A lysine on a helix of the target sits at the heart of this binding site, within reach of both the heavy and light chains of an antibody Fv. The target is an RNA-binding protein from the Terrabacteria group, or possibly one domain of it. Every structure and binding effect described here is computed rather than measured.

The target sequence is: MIKLEIDTPYITLQQALKLSGIIGSGGSAKAILQQNLVLVNDIPEQRRGRKLIPGDQVIVFDETLLIEKSNHEH

The starting Fv is: VH: QVQLQESGPGLVKPSETLSLTCTVSGGSISSYQWSWIRQPPGKGLEWIGYISLLGKTDYNPSLKSRVTISVDTAKNQFSLNLNSVTAADTAVYYCARIDLRFSDDGGAELVFGVWGQGTPVTVSS VL: DIVMTQSPLSLPVTPGEPASMSCRSSQSLLDGDGYINLDWYLQKPGQSPQLLIYLASNRASGVSDRFSGSGSGTNFTLKISRVEAEDVGVYYCMQGVQAPYTFGPGTKVDIK

Predicted complex (target, then binder):
Amino acid sequence: MIKLEIDTPYITLQQALKLSGIIGSGGSAKAILQQNLVLVNDIPEQRRGRKLIPGDQVIVFDETLLIEKSNHEH
Amino acid sequence: QVQLQESGPGLVKPSETLSLTCTVSGGSISSYQWSWIRQPPGKGLEWIGYISLLGKTDYNPSLKSRVTISVDTAKNQFSLNLNSVTAADTAVYYCARIDLRFSDDGGAELVFGVWGQGTPVTVSS
Amino acid sequence: DIVMTQSPLSLPVTPGEPASMSCRSSQSLLDGDGYINLDWYLQKPGQSPQLLIYLASNRASGVSDRFSGSGSGTNFTLKISRVEAEDVGVYYCMQGVQAPYTFGPGTKVDIK
């Protein structure tokens, strides 16, 4: 379980995959999304631009990403 | 505010292992990806490698056989080990936090957004 | 490996005047989504590098609007509209599109 803290109202699925390191810098989520290897809230998702809000869960490659709102001060 | 501070020996003998630690304060190490970058005297910057939130690493192929990056979440630290050093490894070593940046047109990129002060390391007999 | 080159390597400037420097890459810096992963870092004397520009043309937080980045393909430019004394340092371009991530050799900006 990896917690992704965001200060914005949302991040996109591609941004979450980059932020966690599942895809590298300069990469694209296209291949793994097109193969239905990514679940958002237990449903396959192919849209790299899918908006993720706090409480959303992403499952990919046996990893779980949980989107959380940042509570901590800058 | 997040601050990064490198620590370790400033002088290392040839053939030995260079070990550096980056201490992170003002933020959690488990929320980001982390990198080491070095700068030989009077020269430019060289990316060494990074470690992801998943604990996966990727290294510059020029160093891959000798380098290890690791995280100690309990100490809020990450480390660099570089084996079998030579004079060519003399440099200032920087630790850096990898940040995500956005553009107005929907772009997103990983960048080195926060840097430590750098620590000089000399490899000499 | 993507080779990054910069010109000029040394750029003497006069405060108040514009400055311009270029960066070239040995291959395209478009990422898998079509965005240019070209960044600029400034290393002031005695300091660590700091991010100036990301995605070719976007200023990092707190960076003066005197700095502008542009370019596409393999040719990139950083401009300073009016140089100030605090702009002295070495400007590095960097590609973030594929490992190993590589920096250019730097353009050293000094006051004449």
């Amino acid at each position: 379980m990896i917690k992704l803290e965001i200060d914005t109202p949302y991040i996109t699925l591609q941004q979450a995959l980059k932020l966690s390191g599942i895809i590298g810098s300069g990469g694209s989520a296209k291949a793994i999304l097109q193969q239905n290897l990514v679940l958002v809230n237990d449903i396959p998702e192919q849209r790299r631009g899918r908006k993720l809000i706090p409480g959303d869960q992403v499952i990919v490659f046996d990893e779980t990403l949980l989107i959380e709102k940042s509570n901590h001060e800058h | 505010q997040v601050q990064l501070q490198e620590s370790g020996p400033g002088l290392v003998k040839p053939s030995e292992t260079l070990s550096l630690t980056c201490t992170v304060s003002g933020g959690s190490i488990s929320s980001y990806q982390w990198s080491w970058i070095r700068q030989p005297p009077g020269k430019g910057l060289e990316w060494i490698g990074y470690i992801s939130l998943l604990g996966k690493t990727d290294y510059n192929p020029s160093l891959k056989s000798r380098v290890t990056i690791s995280v100690d979440t309990a100490k809020n630290q990450f480390s660099l080990n570089l084996n079998s050093v030579t004079a060519a490894d003399t440099a200032v070593y920087y630790c850096a936090r990898i940040d995500l940046r956005f553009s107005d047109d929907g772009g997103a990129e990983l960048v080195f957004g926060v840097w430590g002060q750098g620590t000089p390391v000399t490899v000499s007999s | 490996d993507i080779v990054m080159t910069q010109s000029p390597l040394s750029l003497p400037v006069t405060p108040g005047e514009p400055a311009s420097m270029s960066c070239r890459s040995s291959q395209s810096l478009l990422d898998g989504d079509g965005y240019i992963n070209l960044d600029w870092y400034l290393q002031k004397p005695g300091q660590s590098p700091q991010l100036l520009i990301y995605l070719a043309s976007n200023r990092a937080s707190g960076v003066s609007d005197r700095f502008s980045g542009s370019g596409s393909g393999t040719n990139f430019t950083l401009k300073i509209s009016r140089v100030e004394a605090e702009d002295v340092g070495v400007y590095y371009c960097m590609q973030g599109v594929q490992a190993p991530y590589t920096f250019g050799p730097g353009t050293k900006v000094d006051i004449k």

Numbering runs sequentially along each chain, without an antibody scheme, and binder residues are marked heavy or light. The lysine is target K18, which starts out in a salt bridge with light D31 and a hydrogen bond with the backbone of heavy A108. Each variant is compared with the reference, the best design so far.

If we introduce heavy L54R and light D33S, should we expect the binder to improve? No, expect a decline. The arginine adds a salt bridge to target E63, but the serine gives up one to target R48. Target K18 also switches salt bridge partners, from light D31 to heavy E109. With both replacements made together, neither can take the blame alone.

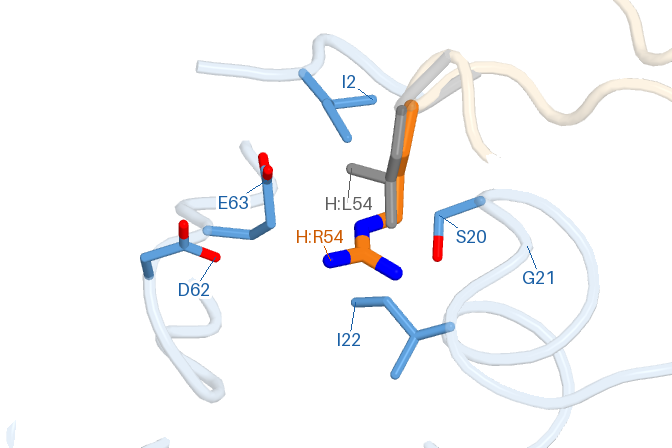
Heavy L54R is shown near target I2, I22 and E63, with the old side chain gray, the new one orange and target residues blue. Each close-up shows one of several predicted models, with close polar atoms joined by dashes; the text goes by what most predictions agree on, which may be fewer bonds.

Is light D33Y expected to raise or lower affinity? It is expected to lower it. The tyrosine lies against target Q14, S28, K30 and R48, but the salt bridge to R48 disappears, as does the backbone hydrogen bond between light G32 and target G26. Broader contact seems a poor trade for these polar links.

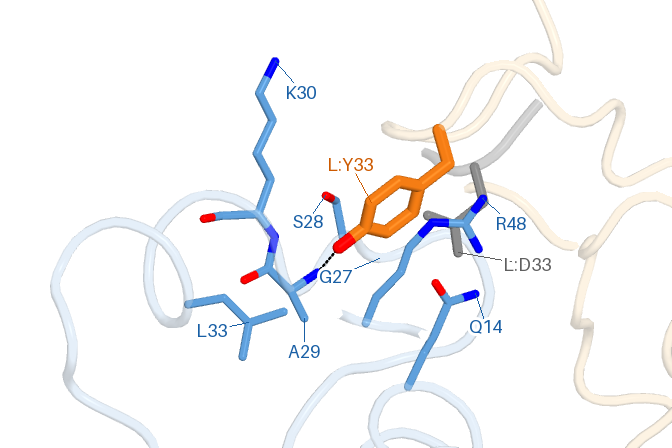
Light D33Y is shown with target Q14, S28, K30 and R48.

With heavy F102L, would the modelled binder hold the target more firmly? No, about as firmly as before. Leucine rests on target Q15 just as phenylalanine does, suggesting that this CDR-H3 contact needs no aromatic ring. The starting design remains the reference.

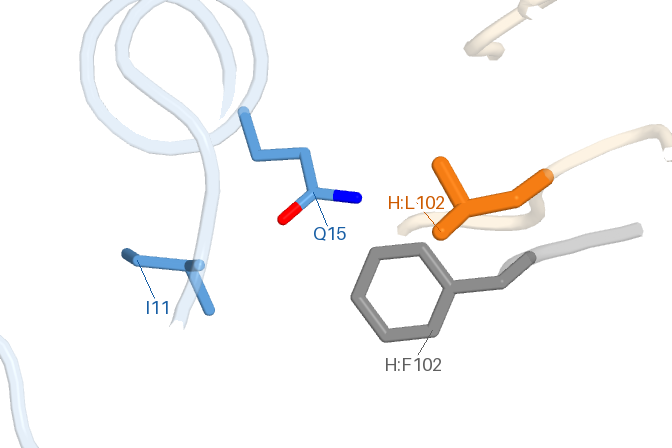
Heavy F102L appears beside target I11 and Q15.

Does the variant with heavy F102I and light G32S show higher predicted affinity than the reference? Yes, and both replacements carry forward. Isoleucine keeps the contact with target Q15, though heavy A108 loses its own. In CDR-L1, serine trades glycine's backbone hydrogen bond to target G26 for packing against S28 and a hydrogen bond to its backbone. Either replacement, or both, could supply the gain.

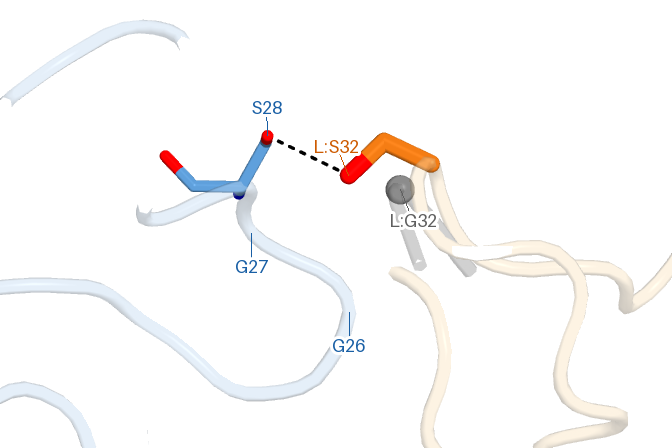
Light G32S is drawn alongside target G26, G27 and S28.

Should we expect an improvement from heavy S52T? Yes, an improvement is expected, and this becomes the reference. The CDR-H2 serine only grazes target S20 and G21, whereas threonine settles against G21. Glycine leaves its backbone exposed, and the added methyl group plausibly fills the space above it.

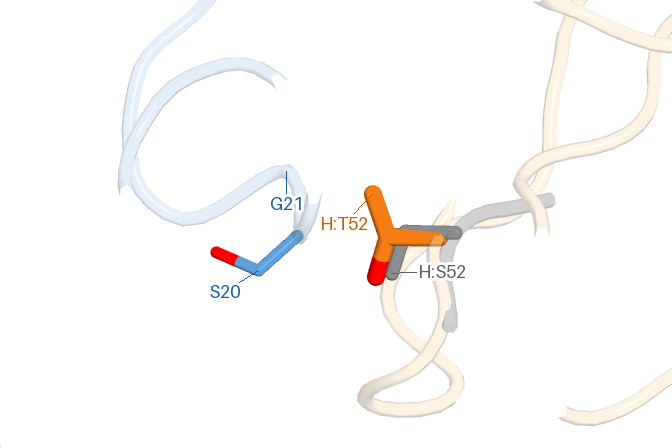
Heavy S52T is shown next to target S20 and G21.

Is heavy E109L predicted to strengthen or weaken binding? It is predicted to weaken it. Both side chains make only glancing contact with target S25, while light S32 loses its packing against target S28. The contacts at the replaced CDR-H3 position do not explain the decline.

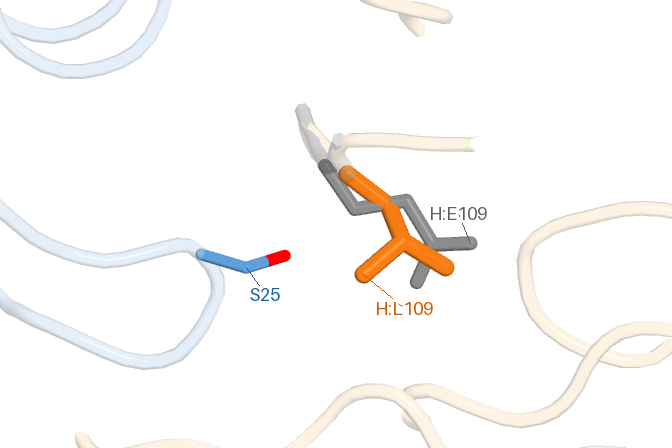
Heavy E109L appears with target S25.

Would heavy Q33Y give the binder a firmer predicted grip? No, a far weaker one. This CDR-H1 glutamine hydrogen-bonds to the backbone of target K18 and L19, and with tyrosine there is no reliable model of the bound complex. The likely reason is that a bulky, rigid ring cannot reproduce the amide's fit at the end of the helix.

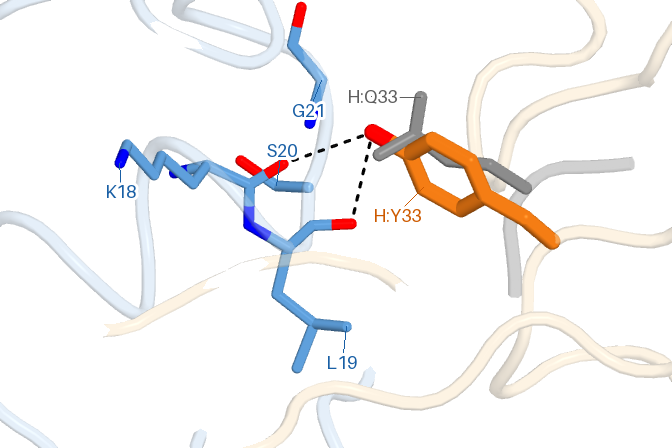
Heavy Q33Y is drawn with target K18, L19, S20 and G21.

Does the light S32Y variant surpass the reference in computed affinity? No, the two are comparable, so serine stays. In the current reference, serine touches target S28 and hydrogen-bonds to the backbone of G27. Tyrosine drops that bond but reaches target K30 as well as S28, apparently an even exchange.

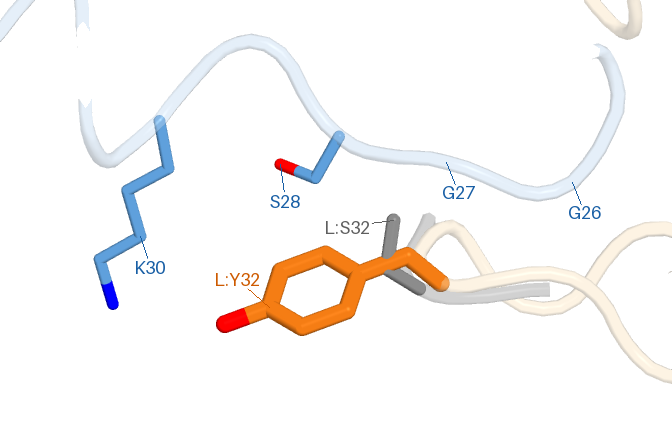
Light S32Y is shown near target G27, S28 and K30.

If we make the replacement heavy I102M, should the binder improve? No, expect it to get worse. Methionine still lies against target Q15, while at target S28, light D33 gains a hydrogen bond and light S32 loses its packing. These shifts offer no clear cause, though methionine's more flexible side chain may cost more to hold in place.

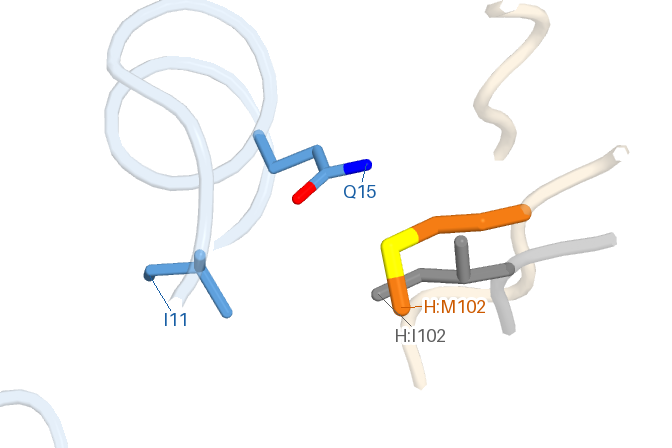
Heavy I102M appears beside target I11 and Q15.

Is light N37L expected to enhance or reduce affinity? It is expected to enhance it, and it joins the reference. Asparagine and leucine both merely skim target S25 and G26. Elsewhere, heavy A108 regains contact with target Q15, and light S32 slips off target S28. The direct contacts leave the gain unexplained, so the effect may come through the shape of CDR-L1.

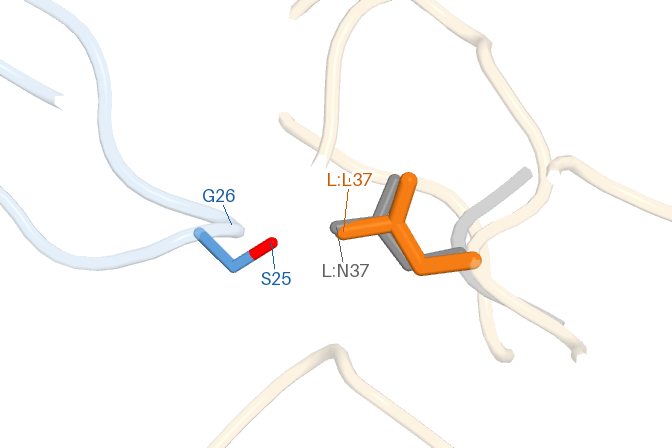
Light N37L is drawn next to target S25 and G26.

With heavy L100N and light D31E together, would the modelled binder hold on more tightly? No, less tightly, and its pose shifts. Heavy L100 lies against target Q15 and L19, whereas asparagine meets T8, Y10 and I11. The longer light-chain glutamate loses aspartate's contact with target G26. CDR-H1 gains bonds to target E5, but CDR-H3 loses its backbone hydrogen bonds to target K18 and S25. Either replacement could drive the rearrangement.

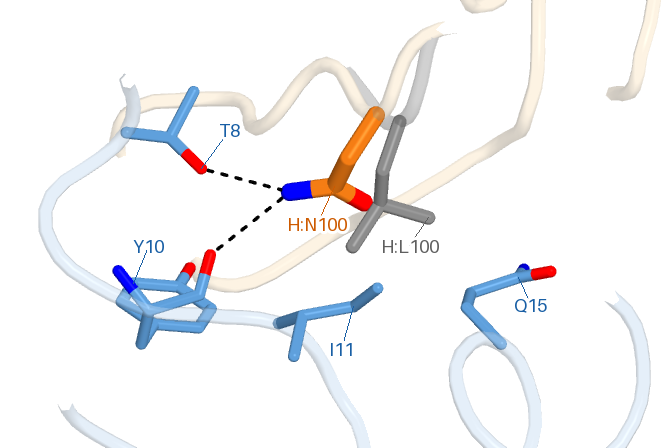
Heavy L100N is shown with target T8, Y10, I11 and Q15, with the old binder laid onto the new pose.

Does pairing heavy Y32D with heavy L53G raise predicted affinity above the reference? No, it lowers it. Tyrosine only brushes target E5, while leucine sits against target I2 and S20. Neither new residue keeps a steady contact, and heavy T52 comes away from target G21. Lost packing along CDR-H2 is a plausible cause, although the aspartate may contribute too.

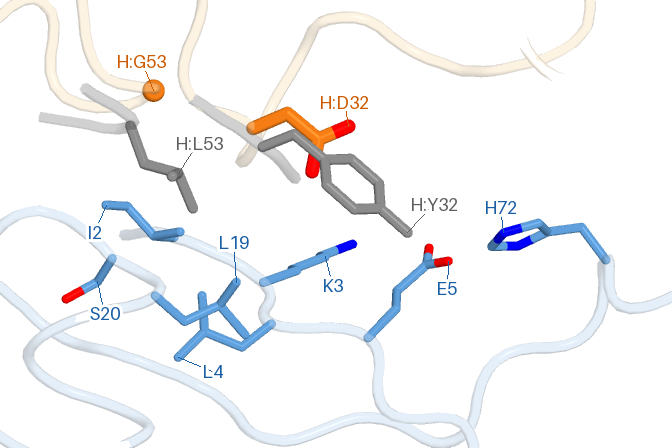
Heavy L53G and heavy Y32D appear with target I2, E5 and S20.

If we introduce heavy S28P, should we expect a better binder? No, expect no meaningful change. Serine makes faint contact with target E5, and proline rests on target H72, near the end of the chain. Contact with a potentially mobile tail may be worth little, and the replacement is not kept.

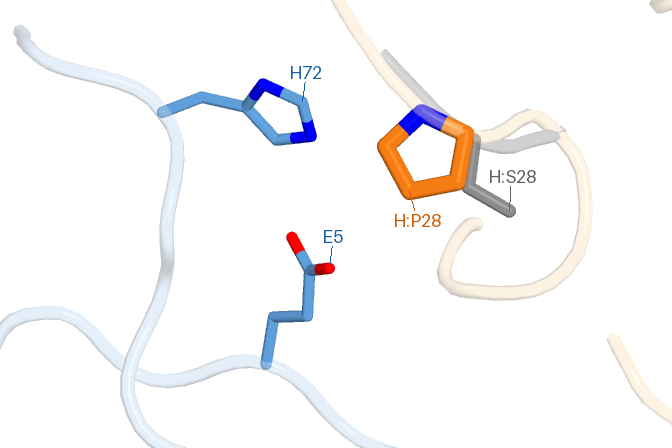
Heavy S28P is drawn with target E5 and H72.

Is heavy L54K predicted to help or hurt affinity? It is predicted to hurt. Lysine forms a salt bridge with target E63 and still touches I2, but it loses leucine's contact with I22, and heavy T52 loses target G21. An exposed charge pair probably cannot repay that packing. The earlier variant with arginine here also declines, though it keeps the I22 contact and carries a second replacement.

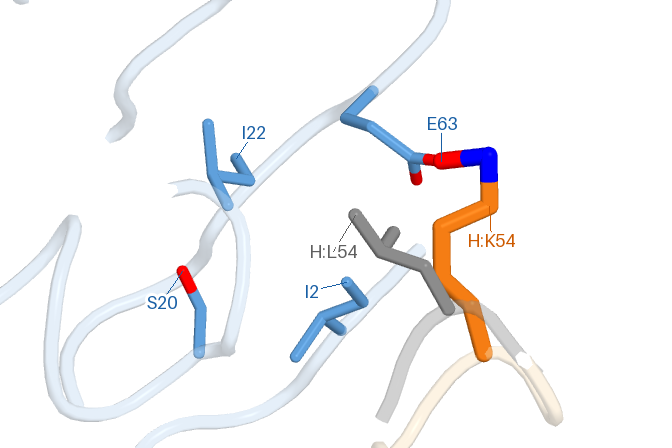
Heavy L54K is shown among target I2, I22 and E63.

Would the modelled binder hold the target more firmly with heavy L53V? Yes, more firmly, making this the new reference. Valine preserves the packing against target I2 and S20 and adds a backbone-to-backbone hydrogen bond with S20. Heavy Y32 now touches and hydrogen-bonds to target E5, and heavy Q33 meets target S20. The shorter side chain seems to let both loops draw closer.

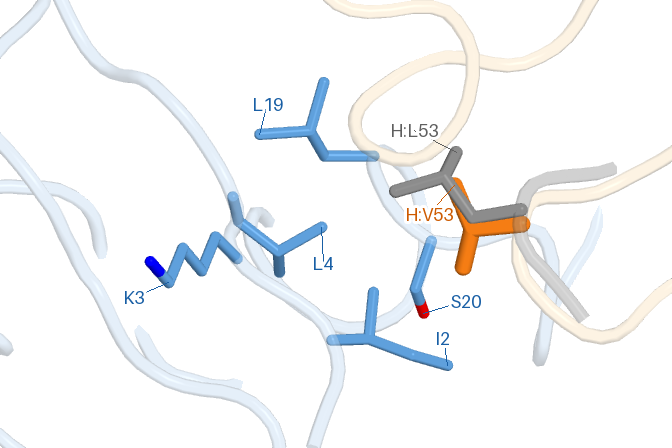
Heavy L53V appears near target I2, L4, L19 and S20.

Does the heavy T52D variant show greater computed affinity than the reference? No, it shows less. Aspartate contacts target G21 just as threonine does, so the contacts alone do not explain the result. Partly burying a negative charge with no positive partner could account for it.

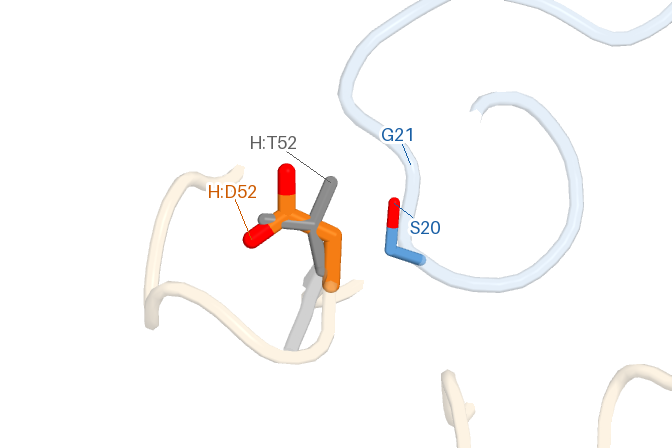
Heavy T52D is drawn beside target S20 and G21.

If we put light S32Y into this updated reference, should we expect a gain? No, expect essentially no change. Serine now only grazes target G26, G27 and S28, while tyrosine leans on S28 and R48 and hydrogen-bonds to K30. The added contacts bring no clear predicted benefit, and serine stays.

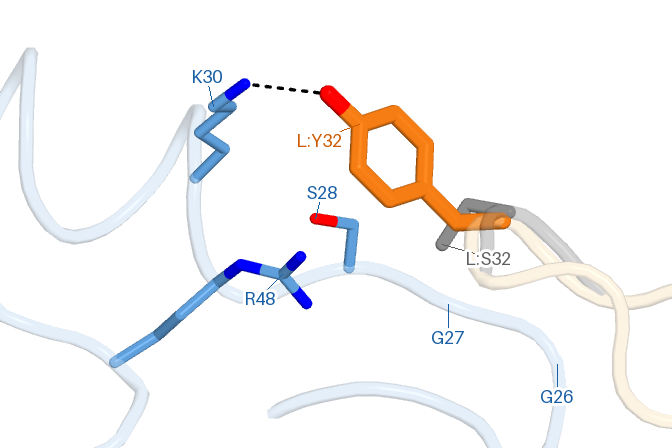
Light S32Y is shown with target S28, K30 and R48.

Is heavy D99N expected to increase or decrease affinity? It is expected to do neither. Neither side chain makes steady contact with the target from this CDR-H3 position, which may be why removing the charge matters so little. The reference is unchanged.

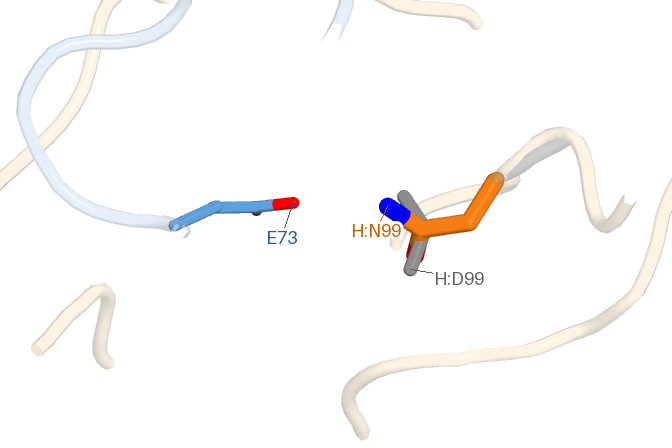
Heavy D99N appears with target E73.

The best design overall combines heavy S52T, L53V and F102I with light G32S and N37L. It is predicted to be far better than the starting Fv, and its interface is modelled with confidence.

Its sequence is: VH: QVQLQESGPGLVKPSETLSLTCTVSGGSISSYQWSWIRQPPGKGLEWIGYITVLGKTDYNPSLKSRVTISVDTAKNQFSLNLNSVTAADTAVYYCARIDLRISDDGGAELVFGVWGQGTPVTVSS VL: DIVMTQSPLSLPVTPGEPASMSCRSSQSLLDSDGYILLDWYLQKPGQSPQLLIYLASNRASGVSDRFSGSGSGTNFTLKISRVEAEDVGVYYCMQGVQAPYTFGPGTKVDIK

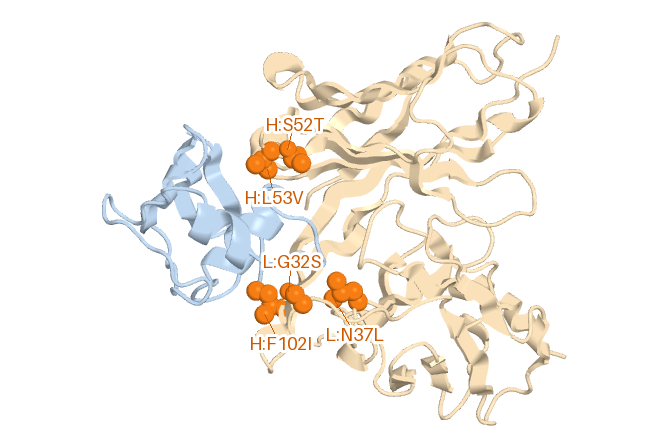
The whole final complex is shown with the target pale blue, the binder pale orange and the side chains that differ from the start as orange spheres.

Against this target, the predictions favor a compact, uncharged CDR-H2 over the patch formed by target I2, S20, G21 and I22. That means threonine at heavy 52, valine at heavy 53 and leucine at heavy 54. Next door, they favor glutamine at heavy 33 to bond with the backbone of target K18 and L19, with heavy S31 and Y32 reaching target E5.

Along the helix, the best model places leucine at heavy 100 against target Q15 and L19, and isoleucine at heavy 102 against Q15, although isoleucine's advantage over phenylalanine is never isolated. Heavy A108 and L110 hold target K18 and S25. The light chain supplies complementary charge, with aspartates at light 31 and 33 pairing with target K18 and R48, respectively. Leucine is favored at light 37, where it ends up against target S25, and light 32 accepts serine or tyrosine.

The predictions argue most strongly against tyrosine at heavy 33. They also disfavor aspartate at heavy 52, a positive charge at heavy 54, methionine at heavy 102, leucine at heavy 109 and giving up the aspartate at light 33. Stripping the hydrophobic side chains from heavy 53 or 100 looks risky too, though that evidence comes from paired replacements. Overall, they favor small adjustments that tighten the fit while preserving the existing salt bridges and the hydrogen bonds to the helix.